A minibinder against a RelE/ParE family toxin

The binder covered a mostly helical surface on a type II toxin-antitoxin system RelE/ParE family toxin from Spartobacteria, where leucines and tyrosines formed a nonpolar patch bordered by glutamates. Every structure and outcome here came from a model's prediction, not from an experiment.

Target sequence: MHVELLRGAEADLLEVYVRLEEVRPGLGERFYRTLDAAFERLPNYPEMAPVYRGVYRRLVLRPFGFGIFYAIESDRLMVGAILDLRQDPESIERRLSR

Starting binder, 85 residues: GKVSKEEKEEAVRDLLELIQKIIEGITSDVDTVIEIAEKIAEKFSGKIREAIEKAIEYLKEHRDTISPSQQGIEAVRAIMKIRAL

In silico complex, binder last:
């Protein structure tokens, strides 16, 4: 079981990292390490996060308030988005329908 | 070896500026990103320079396939290495 970031999720990661560094130097690094730890755990417990909508499951990253949106496809965990959960719900839905 | 805090902060700032340009779409061409990263690396020596050069080598090795977001992620990895010095 292998975690793969789709291109949209790669862009999300980068944008979140930079935004957090603008808030406080080093905060982006803490986010990146938290994300890495989650990606290390997910293959062992692929269904640990509840189904959010359709094929997507949502793992909440605490304390950051971001959601990792992923789907299980064969032997891969496909991460499609990493999104701020405080944003407009319709914006989240638009991202996930692509 | 011990690395100057001021040099680390300068290198991180320069790399964050590059990342911001990538995000804004100003520099999404991999050859332009490599050129900017090489100019940044030339300002430093030792382990700071090595960290930046590792990112440059990765970009060159994957020049034909690497997305703009992944180019920025390699710069993030360089920042993390520099901060760990």
């Amino acid at each position: 079981m292998h975690v793969e970031l789709l291109r949209g999720a790669e862009a999300d990661l980068l944008e979140v990292y930079v935004r957090l560094e603008e808030v406080r130097p080093g905060l982006g690094e803490r986010f990146y390490r938290t994300l890495d730890a989650a990606f290390e755990r997910l293959p062992n417990y692929p269904e640990m996060a509840p189904v959010y909508r359709g094929v997507y499951r949502r793992l909440v990253l605490r304390p950051f308030g971001f959601g990792i949106f992923y789907a299980i496809e064969s032997d891969r965990l496909m991460v499609g988005a990493i999104l701020d959960l405080r944003q407009d719900p319709e914006s989240i839905e638009r991202r996930l329908s692509r | 070896g011990k690395v100057s805090k001021e040099e680390k902060e300068e290198a991180v700032r320069d790399l964050l500026e590059l990342i911001q340009k990538i995000i804004e779409g100003i520099t999404s061409d991999v050859d332009t990103v490599i050129e900017i990263a090489e100019k940044i690396a030339e300002k430093f020596s030792g382990k700071i320079r090595e960290a930046i050069e590792k990112a440059i080598e990765y970009l060159k090795e994957h020049r034909d396939t690497i997305s703009p977001s992944q180019q920025g992620i390699e710069a993030v990895r360089a920042i993390m290495k520099i901060r760990a010095l």

Target residues are labelled as such below; all others belong to the binder, which presented helices 1 and 4 to the toxin. Each variant was made from and compared with the baseline, the best design up to that point.

The first variant changed valine 76 to alanine and isoleucine 79 to leucine, both in helix 4. Val76 lay against target Tyr17 and Tyr32, while Ile79 grazed the former. In summary, the prediction was a large setback. No reliable bound arrangement emerged. Lost nonpolar contact may have mattered, but neither mutation could be blamed alone.

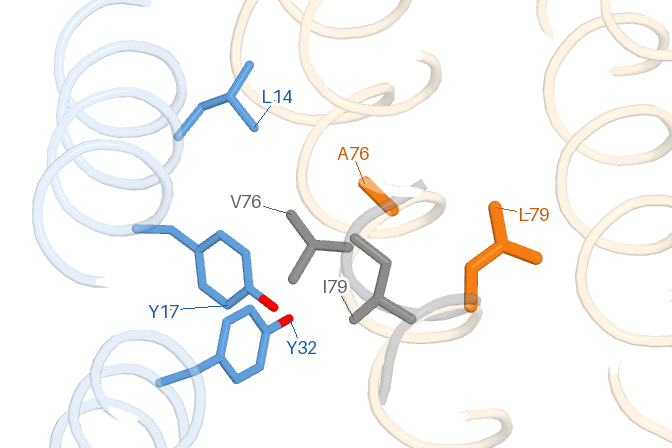
Valine 76 to alanine and isoleucine 79 to leucine on the earlier pose, with old side chains gray, new ones orange, and target Leu14, Tyr17 and Tyr32 blue. Here and below, any dashes link polar atoms that lie close in one sampled model; only those that persist from model to model count as bonds in the text.

Next came glutamine 20 to alanine, in helix 1, and valine 76 to isoleucine. Gln20 skimmed target Val18 and Glu22, and Val76 met the target tyrosines. The pair left predicted binding about the same and was not kept. Ala20 had no lasting contact, while Ile76 also reached target Leu14. Arg83 gained a salt bridge to target Glu29 and Ser69 left target Ala11, so gains and losses perhaps cancelled.

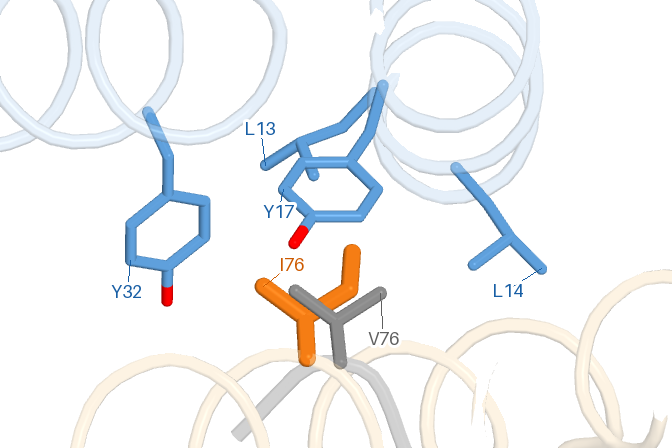
Valine 76 to isoleucine, with target Leu14, Tyr17 and Tyr32.

Valine 76 to tryptophan was paired with methionine 80 to glutamine, also in helix 4. Both old residues touched target Tyr32, and Met80 also met target Glu29. Introduced into the baseline, these produced a large loss in predicted binding. The binder could not be placed with confidence; the bulky indole may have crowded the tyrosines.

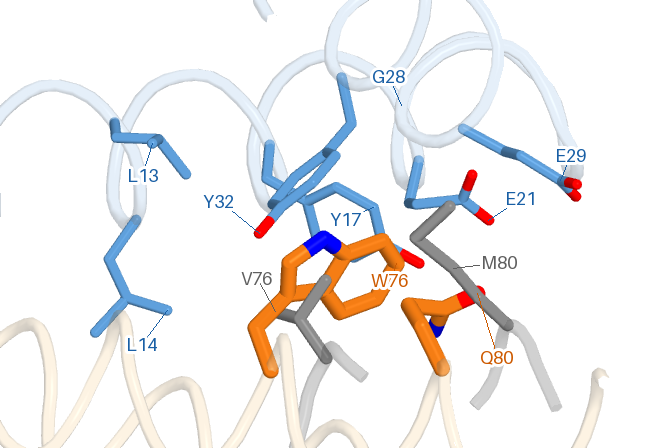
Valine 76 to tryptophan and methionine 80 to glutamine on the earlier pose, with target Tyr17, Glu29 and Tyr32.

Isoleucine 73 to phenylalanine and arginine 83 to glutamate altered helix 4, where Ile73 touched target Glu10 and Arg83 formed a salt bridge with target Glu21. What they produced was much weaker predicted binding. No dependable pose remained, plausibly in part because Glu83 brought negative charge toward an acidic surface.

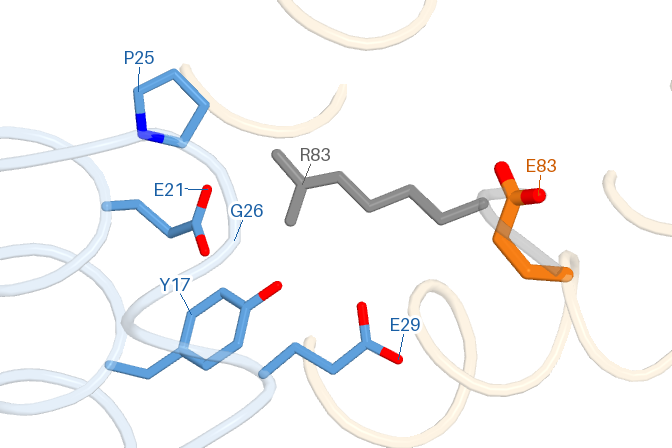
Arginine 83 to glutamate on the earlier pose, with target Glu21 and Glu29.

Another variant changed serine 69 to alanine, in helix 4, and methionine 80 to arginine. Ser69 rested on target Glu10 and Ala11, and Met80 on target Glu29 and Tyr32. The model suggested that the pair enhanced recognition, and it became the baseline.

The binder shifted. Ala69 touched target Glu10 and Leu13, with a backbone hydrogen bond to the glutamate, and Arg80 met target Pro25. Ile22 gained target Leu14 and Ile73 gained target Tyr17 and Tyr32, while helix 1 let go of target Val18 and Glu21. Better seating on the nonpolar patch was a likely reason, although the credit could not be divided.

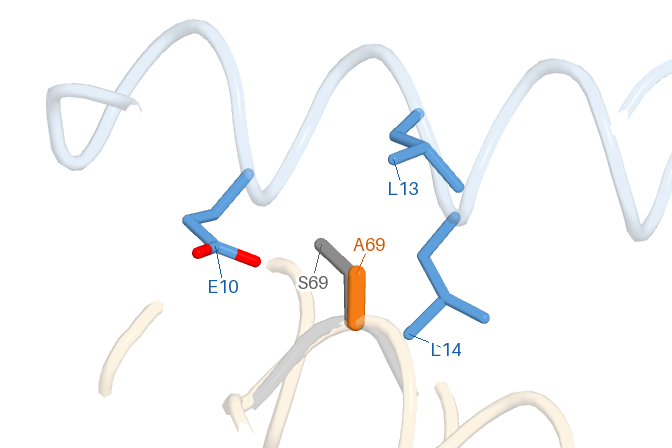
Serine 69 to alanine, the old binder overlaid on the new pose, with target Glu10, Leu13 and Leu14.

Isoleucine 22 to tryptophan, in helix 1, came with proline 68 to lysine, in helix 4. Ile22 leaned on target Leu14, and Pro68 brushed target Glu10 and Leu14. The predicted result was a large setback. Trp22 held no steady contact, Lys68 only grazed target Glu10, and Ala69 lost its hydrogen bond. Tryptophan possibly fitted poorly where isoleucine had sat.

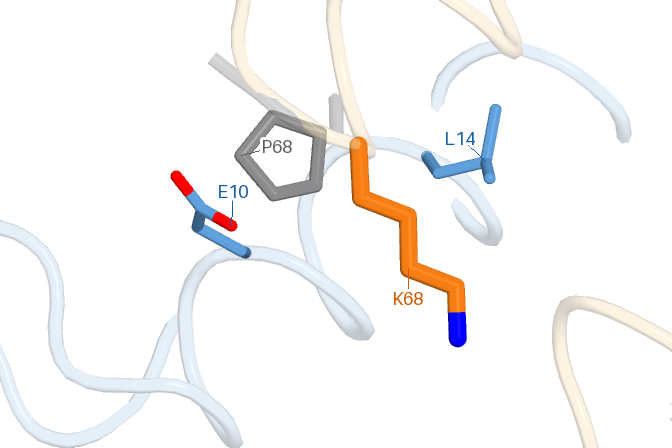
Proline 68 to lysine, with target Glu10 and Leu14.

Isoleucine 22 to glycine and arginine 83 to glutamine replaced a partner of target Leu14 and an arginine now bridged to target Glu22. They made predicted binding far weaker. Gly22 scarcely reached the leucine and Gln83 had no stable partner, suggesting a cost in packing, charge pairing or both. Glycine also tends to destabilize helices.

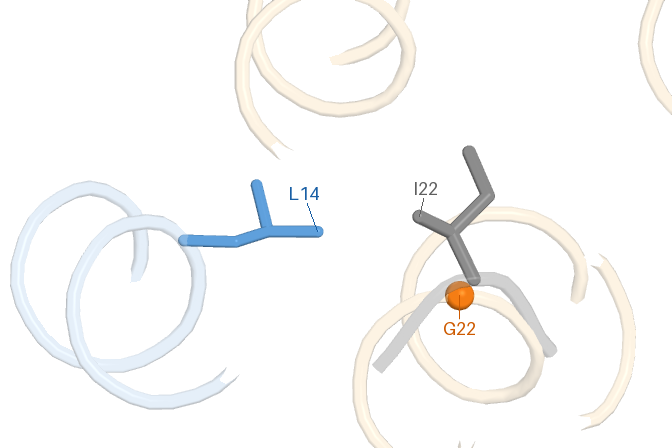
Isoleucine 22 to glycine, with target Leu14.

Alanine 69 to leucine was combined with glycine 72 to isoleucine, a helical turn away. Ala69 sat against target Glu10 and Leu13, and Gly72 lightly touched target Leu14. In the baseline, these produced a large loss in computed binding. No credible pose was found; the added bulk probably held helix 4 off the surface.

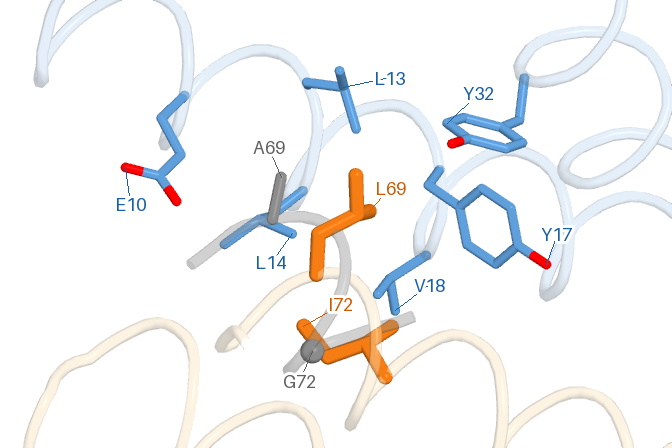
Alanine 69 to leucine and glycine 72 to isoleucine, with target Glu10, Leu13 and Leu14.

Isoleucine 23 to tyrosine, in helix 1, accompanied serine 67 to asparagine, in a loop. Ile23 contacted target Leu14 and Glu15, and Ser67 skimmed target Glu10. What followed was much weaker modelled binding. Tyr23 met target Ala11 and Leu14, and Asn67 met target Glu10. However, Ile19 and Ile22 lost target Leu14 and Ala69 lost its hydrogen bond, which likely outweighed the new contacts.

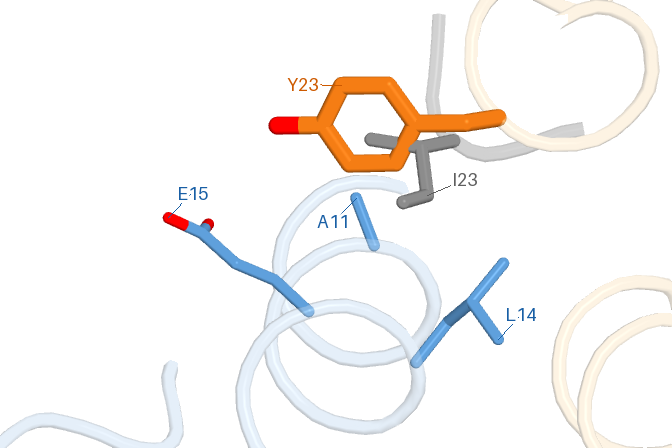
Isoleucine 23 to tyrosine, with target Ala11, Leu14 and Glu15.

Isoleucine 23 to leucine and arginine 80 to phenylalanine changed the same helix 1 position and the contact with target Pro25. The model suggested that they greatly hindered recognition. The binder moved, placing Leu23 on target Leu14 and Val18, and Phe80 on target Glu29 and Tyr32. Ile19 and Ile22 left target Leu14, and the Ala69 hydrogen bond disappeared. A nonpolar residue 80 may have drawn the binder back toward its starting arrangement.

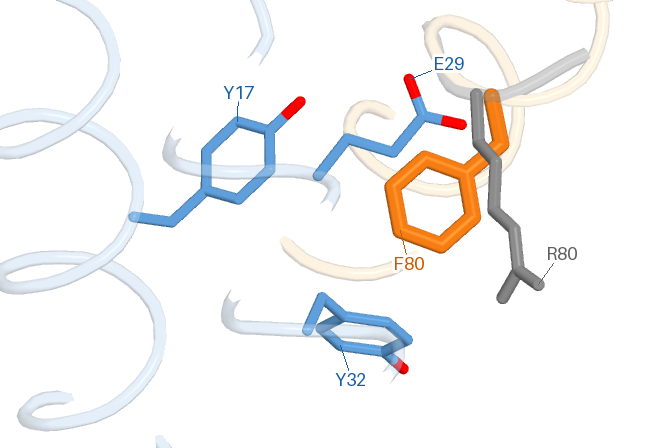
Arginine 80 to phenylalanine, the old binder overlaid on the new pose, with target Tyr17, Glu29 and Tyr32.

Leucine 16 to lysine, in helix 1, was tried with valine 76 to alanine. Leu16 by now lacked a steady partner, while Val76 touched target Tyr17 and Glu21. In summary, the prediction was an improvement, and both mutations joined the baseline.

Lys16 formed a salt bridge with target Glu22, Ala76 kept target Tyr17, and Ile19 regained target Val18. The new charge pair plausibly helped, and alanine may have allowed a closer approach. Ala76 had also appeared in the first variant, so its effect there may have depended on the earlier pose or been masked by Leu79.

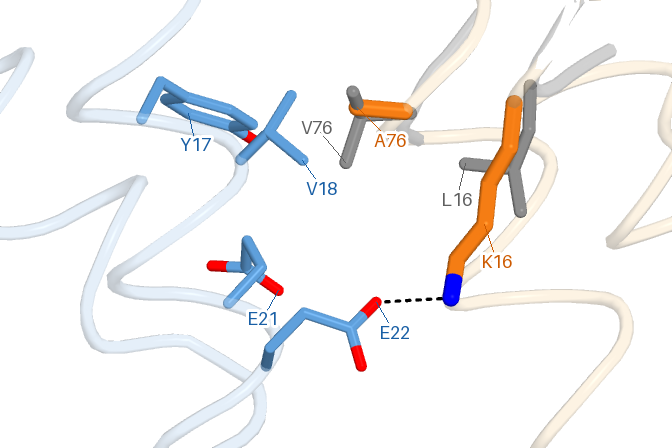
Valine 76 to alanine and leucine 16 to lysine, with target Tyr17, Val18, Glu21 and Glu22.

Isoleucine 73 to leucine and arginine 83 to histidine followed. Ile73 lay on target Tyr17 and Tyr32, and Arg83 paired with target Glu22. The mutations made expected binding far weaker. Leu73 added target Leu13 and Leu14, but His83 found no lasting partner, Lys16 lost its salt bridge and Ile19 left target Val18. Histidine, shorter and mostly neutral, probably could not stand in for arginine.

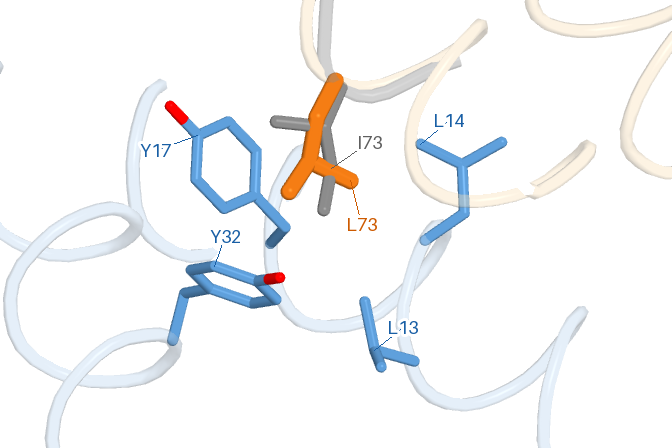
Isoleucine 73 to leucine, with target Leu13, Leu14, Tyr17 and Tyr32.

Alanine 69 to isoleucine came with arginine 80 to methionine. Ala69 adjoined target Glu10 and Leu13. In this baseline, Arg80 touched target Pro25, hydrogen bonded to target Tyr17 and formed salt bridges with target Glu21 and Glu29. Once introduced, the pair produced a large loss in predicted binding. The binder had no trustworthy placement. Methionine could not supply those polar bonds, and isoleucine may have been too large.

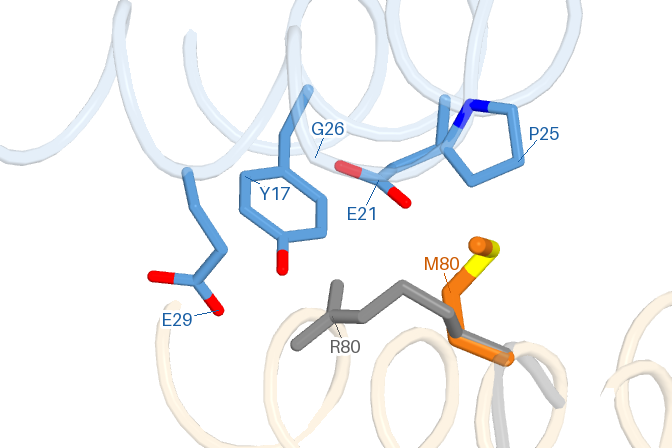
Arginine 80 to methionine on the earlier pose, with target Tyr17, Glu21 and Glu29.

Isoleucine 23 to leucine and isoleucine 73 to leucine reshaped the side chains against target Leu14 and Glu15 and against the target tyrosines, respectively. What they produced was weaker predicted binding. Leu23 added target Ala11 and Leu73 added target Leu13 and Leu14, while Ala69 lost target Leu13. These contacts did not clearly explain the result.

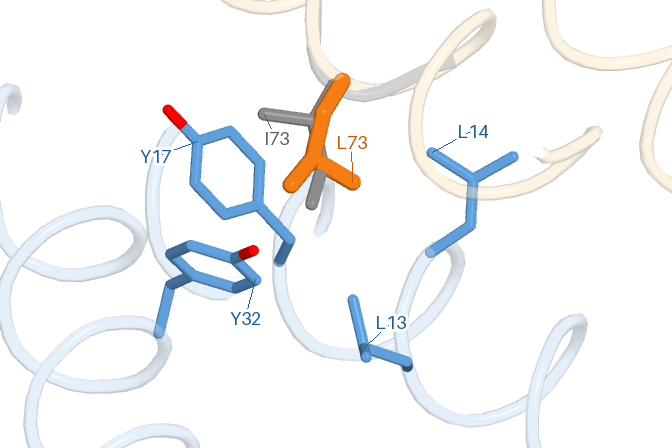
Isoleucine 73 to leucine, beside target Leu13, Leu14, Tyr17 and Tyr32.

Lysine 16 to arginine and arginine 80 to tyrosine replaced the residues bridged, respectively, to target Glu22 and to target Glu21 and Glu29. The model suggested that they hindered recognition. Arg16 preserved its bridge, but Tyr80 merely brushed target Glu21, and Ile19 lost target Val18. Loss of the Arg80 network seemed the likelier cause.

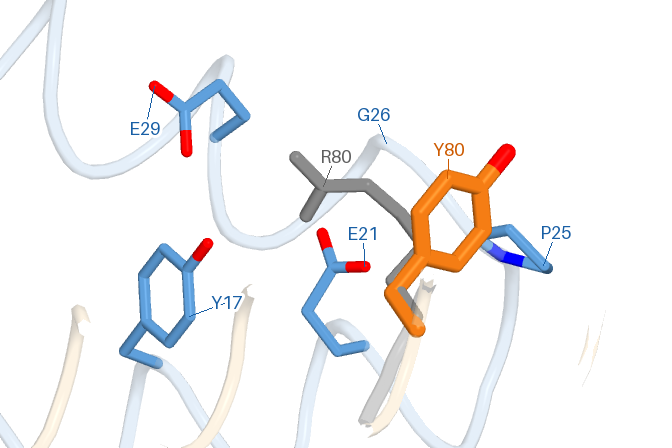
Arginine 80 to tyrosine, with target Tyr17, Glu21 and Glu29.

Glycine 72 to lysine was paired with arginine 83 to lysine. Gly72 grazed target Leu14, and Arg83 bridged to target Glu22. The computed outcome was a large setback, with no convincing pose. Because position 83 stayed positive, crowding at 72 was a reasonable suspect, though lysine's shorter reach could have contributed.

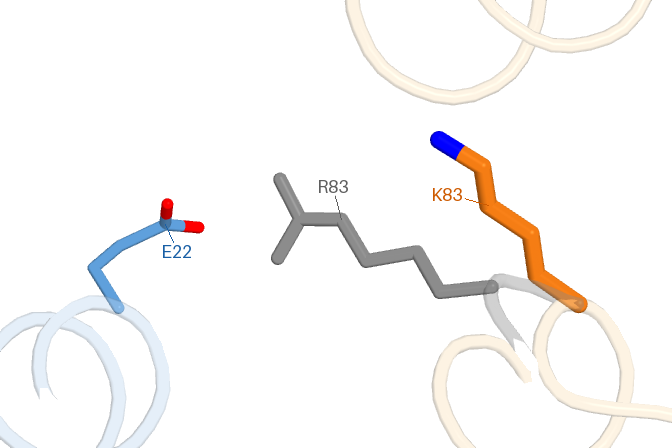
Arginine 83 to lysine on the earlier pose, with target Glu22.

Isoleucine 73 to leucine and arginine 80 to glutamine changed the contact with the target tyrosines and the partner of target Glu21 and Glu29. They made predicted binding weaker. Leu73 again added target Leu13 and Leu14, while Gln80 simply rested on target Glu21. Broader packing apparently did not make up for the missing salt bridges.

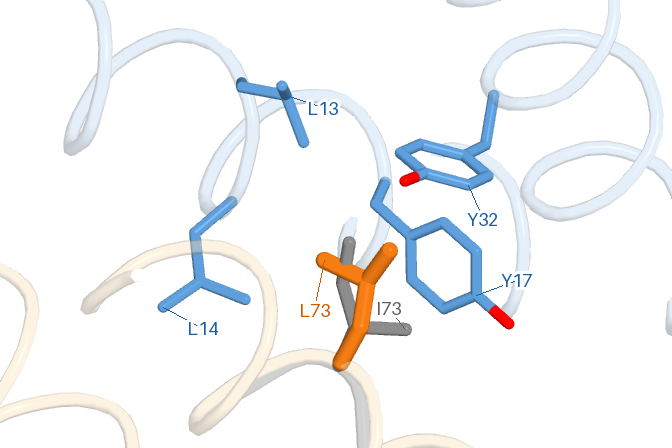
Isoleucine 73 to leucine, among target Leu13, Leu14, Tyr17 and Tyr32.

Alanine 69 to leucine and arginine 80 to histidine altered the residue hydrogen bonded to target Glu10 and that same bridging arginine. Introduced into the baseline, they produced a large loss in modelled binding. Leu69 touched target Leu13 and Leu14 without the hydrogen bond, and His80 kept only target Pro25. Helix 4 had likely lost polar anchors toward both ends.

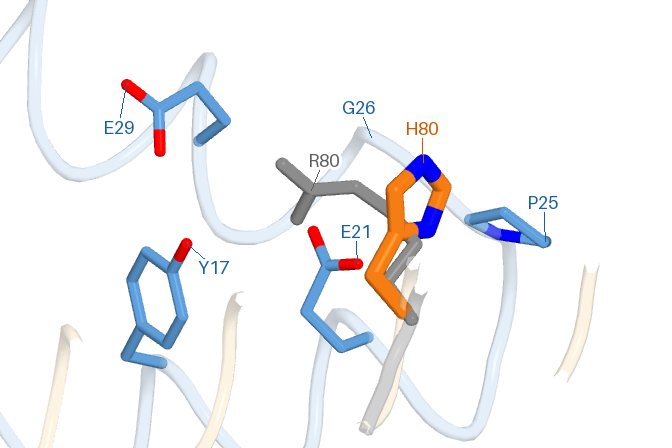
Arginine 80 to histidine, with target Glu21, Pro25 and Glu29.

Lysine 16 to tyrosine and arginine 80 to tyrosine exchanged residues paired with target Glu22 and with target Glu21 and Glu29. What resulted was weaker predicted binding. Tyr16 hydrogen bonded to target Glu22, Tyr80 lay against target Glu21, and Arg83 lost its bridge. Neutral rings seemed to suit this acidic edge less well than positive charges.

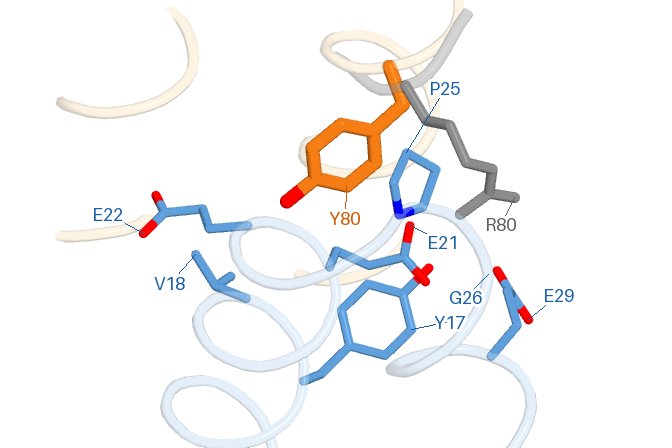
Arginine 80 to tyrosine, with target Glu21, Glu22 and Glu29.

The best design overall carried leucine 16 to lysine, serine 69 to alanine, valine 76 to alanine and methionine 80 to arginine. It was predicted to bind far better than the start, with a confidently modelled interface.

Final sequence: GKVSKEEKEEAVRDLKELIQKIIEGITSDVDTVIEIAEKIAEKFSGKIREAIEKAIEYLKEHRDTISPAQQGIEAARAIRKIRAL

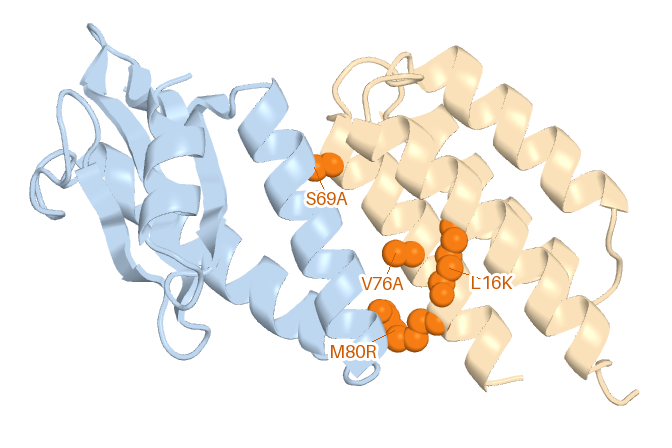
The whole final complex, target pale blue and binder pale orange, with side chains that differ from the start as orange spheres.

The predictions favored a nonpolar center with a positive edge. Isoleucines 19, 22 and 23 gathered around target Leu14, while Ile73 covered target Tyr17 and Tyr32. Lys16 and Arg83 paired with target Glu22, Arg77 with target Glu29, and Arg80 with target Glu21 and Glu29. Small residues were favored at 69, 72 and 76, with Ala69 making a backbone hydrogen bond to target Glu10.

The predictions disfavored variants with bulk at 69 or 72, large aromatics at 22, 23, 73 or 76, glycine at 22, or any replacement of Arg80 or Arg83. Even leucine at 23 or 73 appeared only in poorer variants. Since mutations always came in pairs, these preferences remained inferences, but they pointed toward close helix packing and long, positive side chains facing the target's glutamates.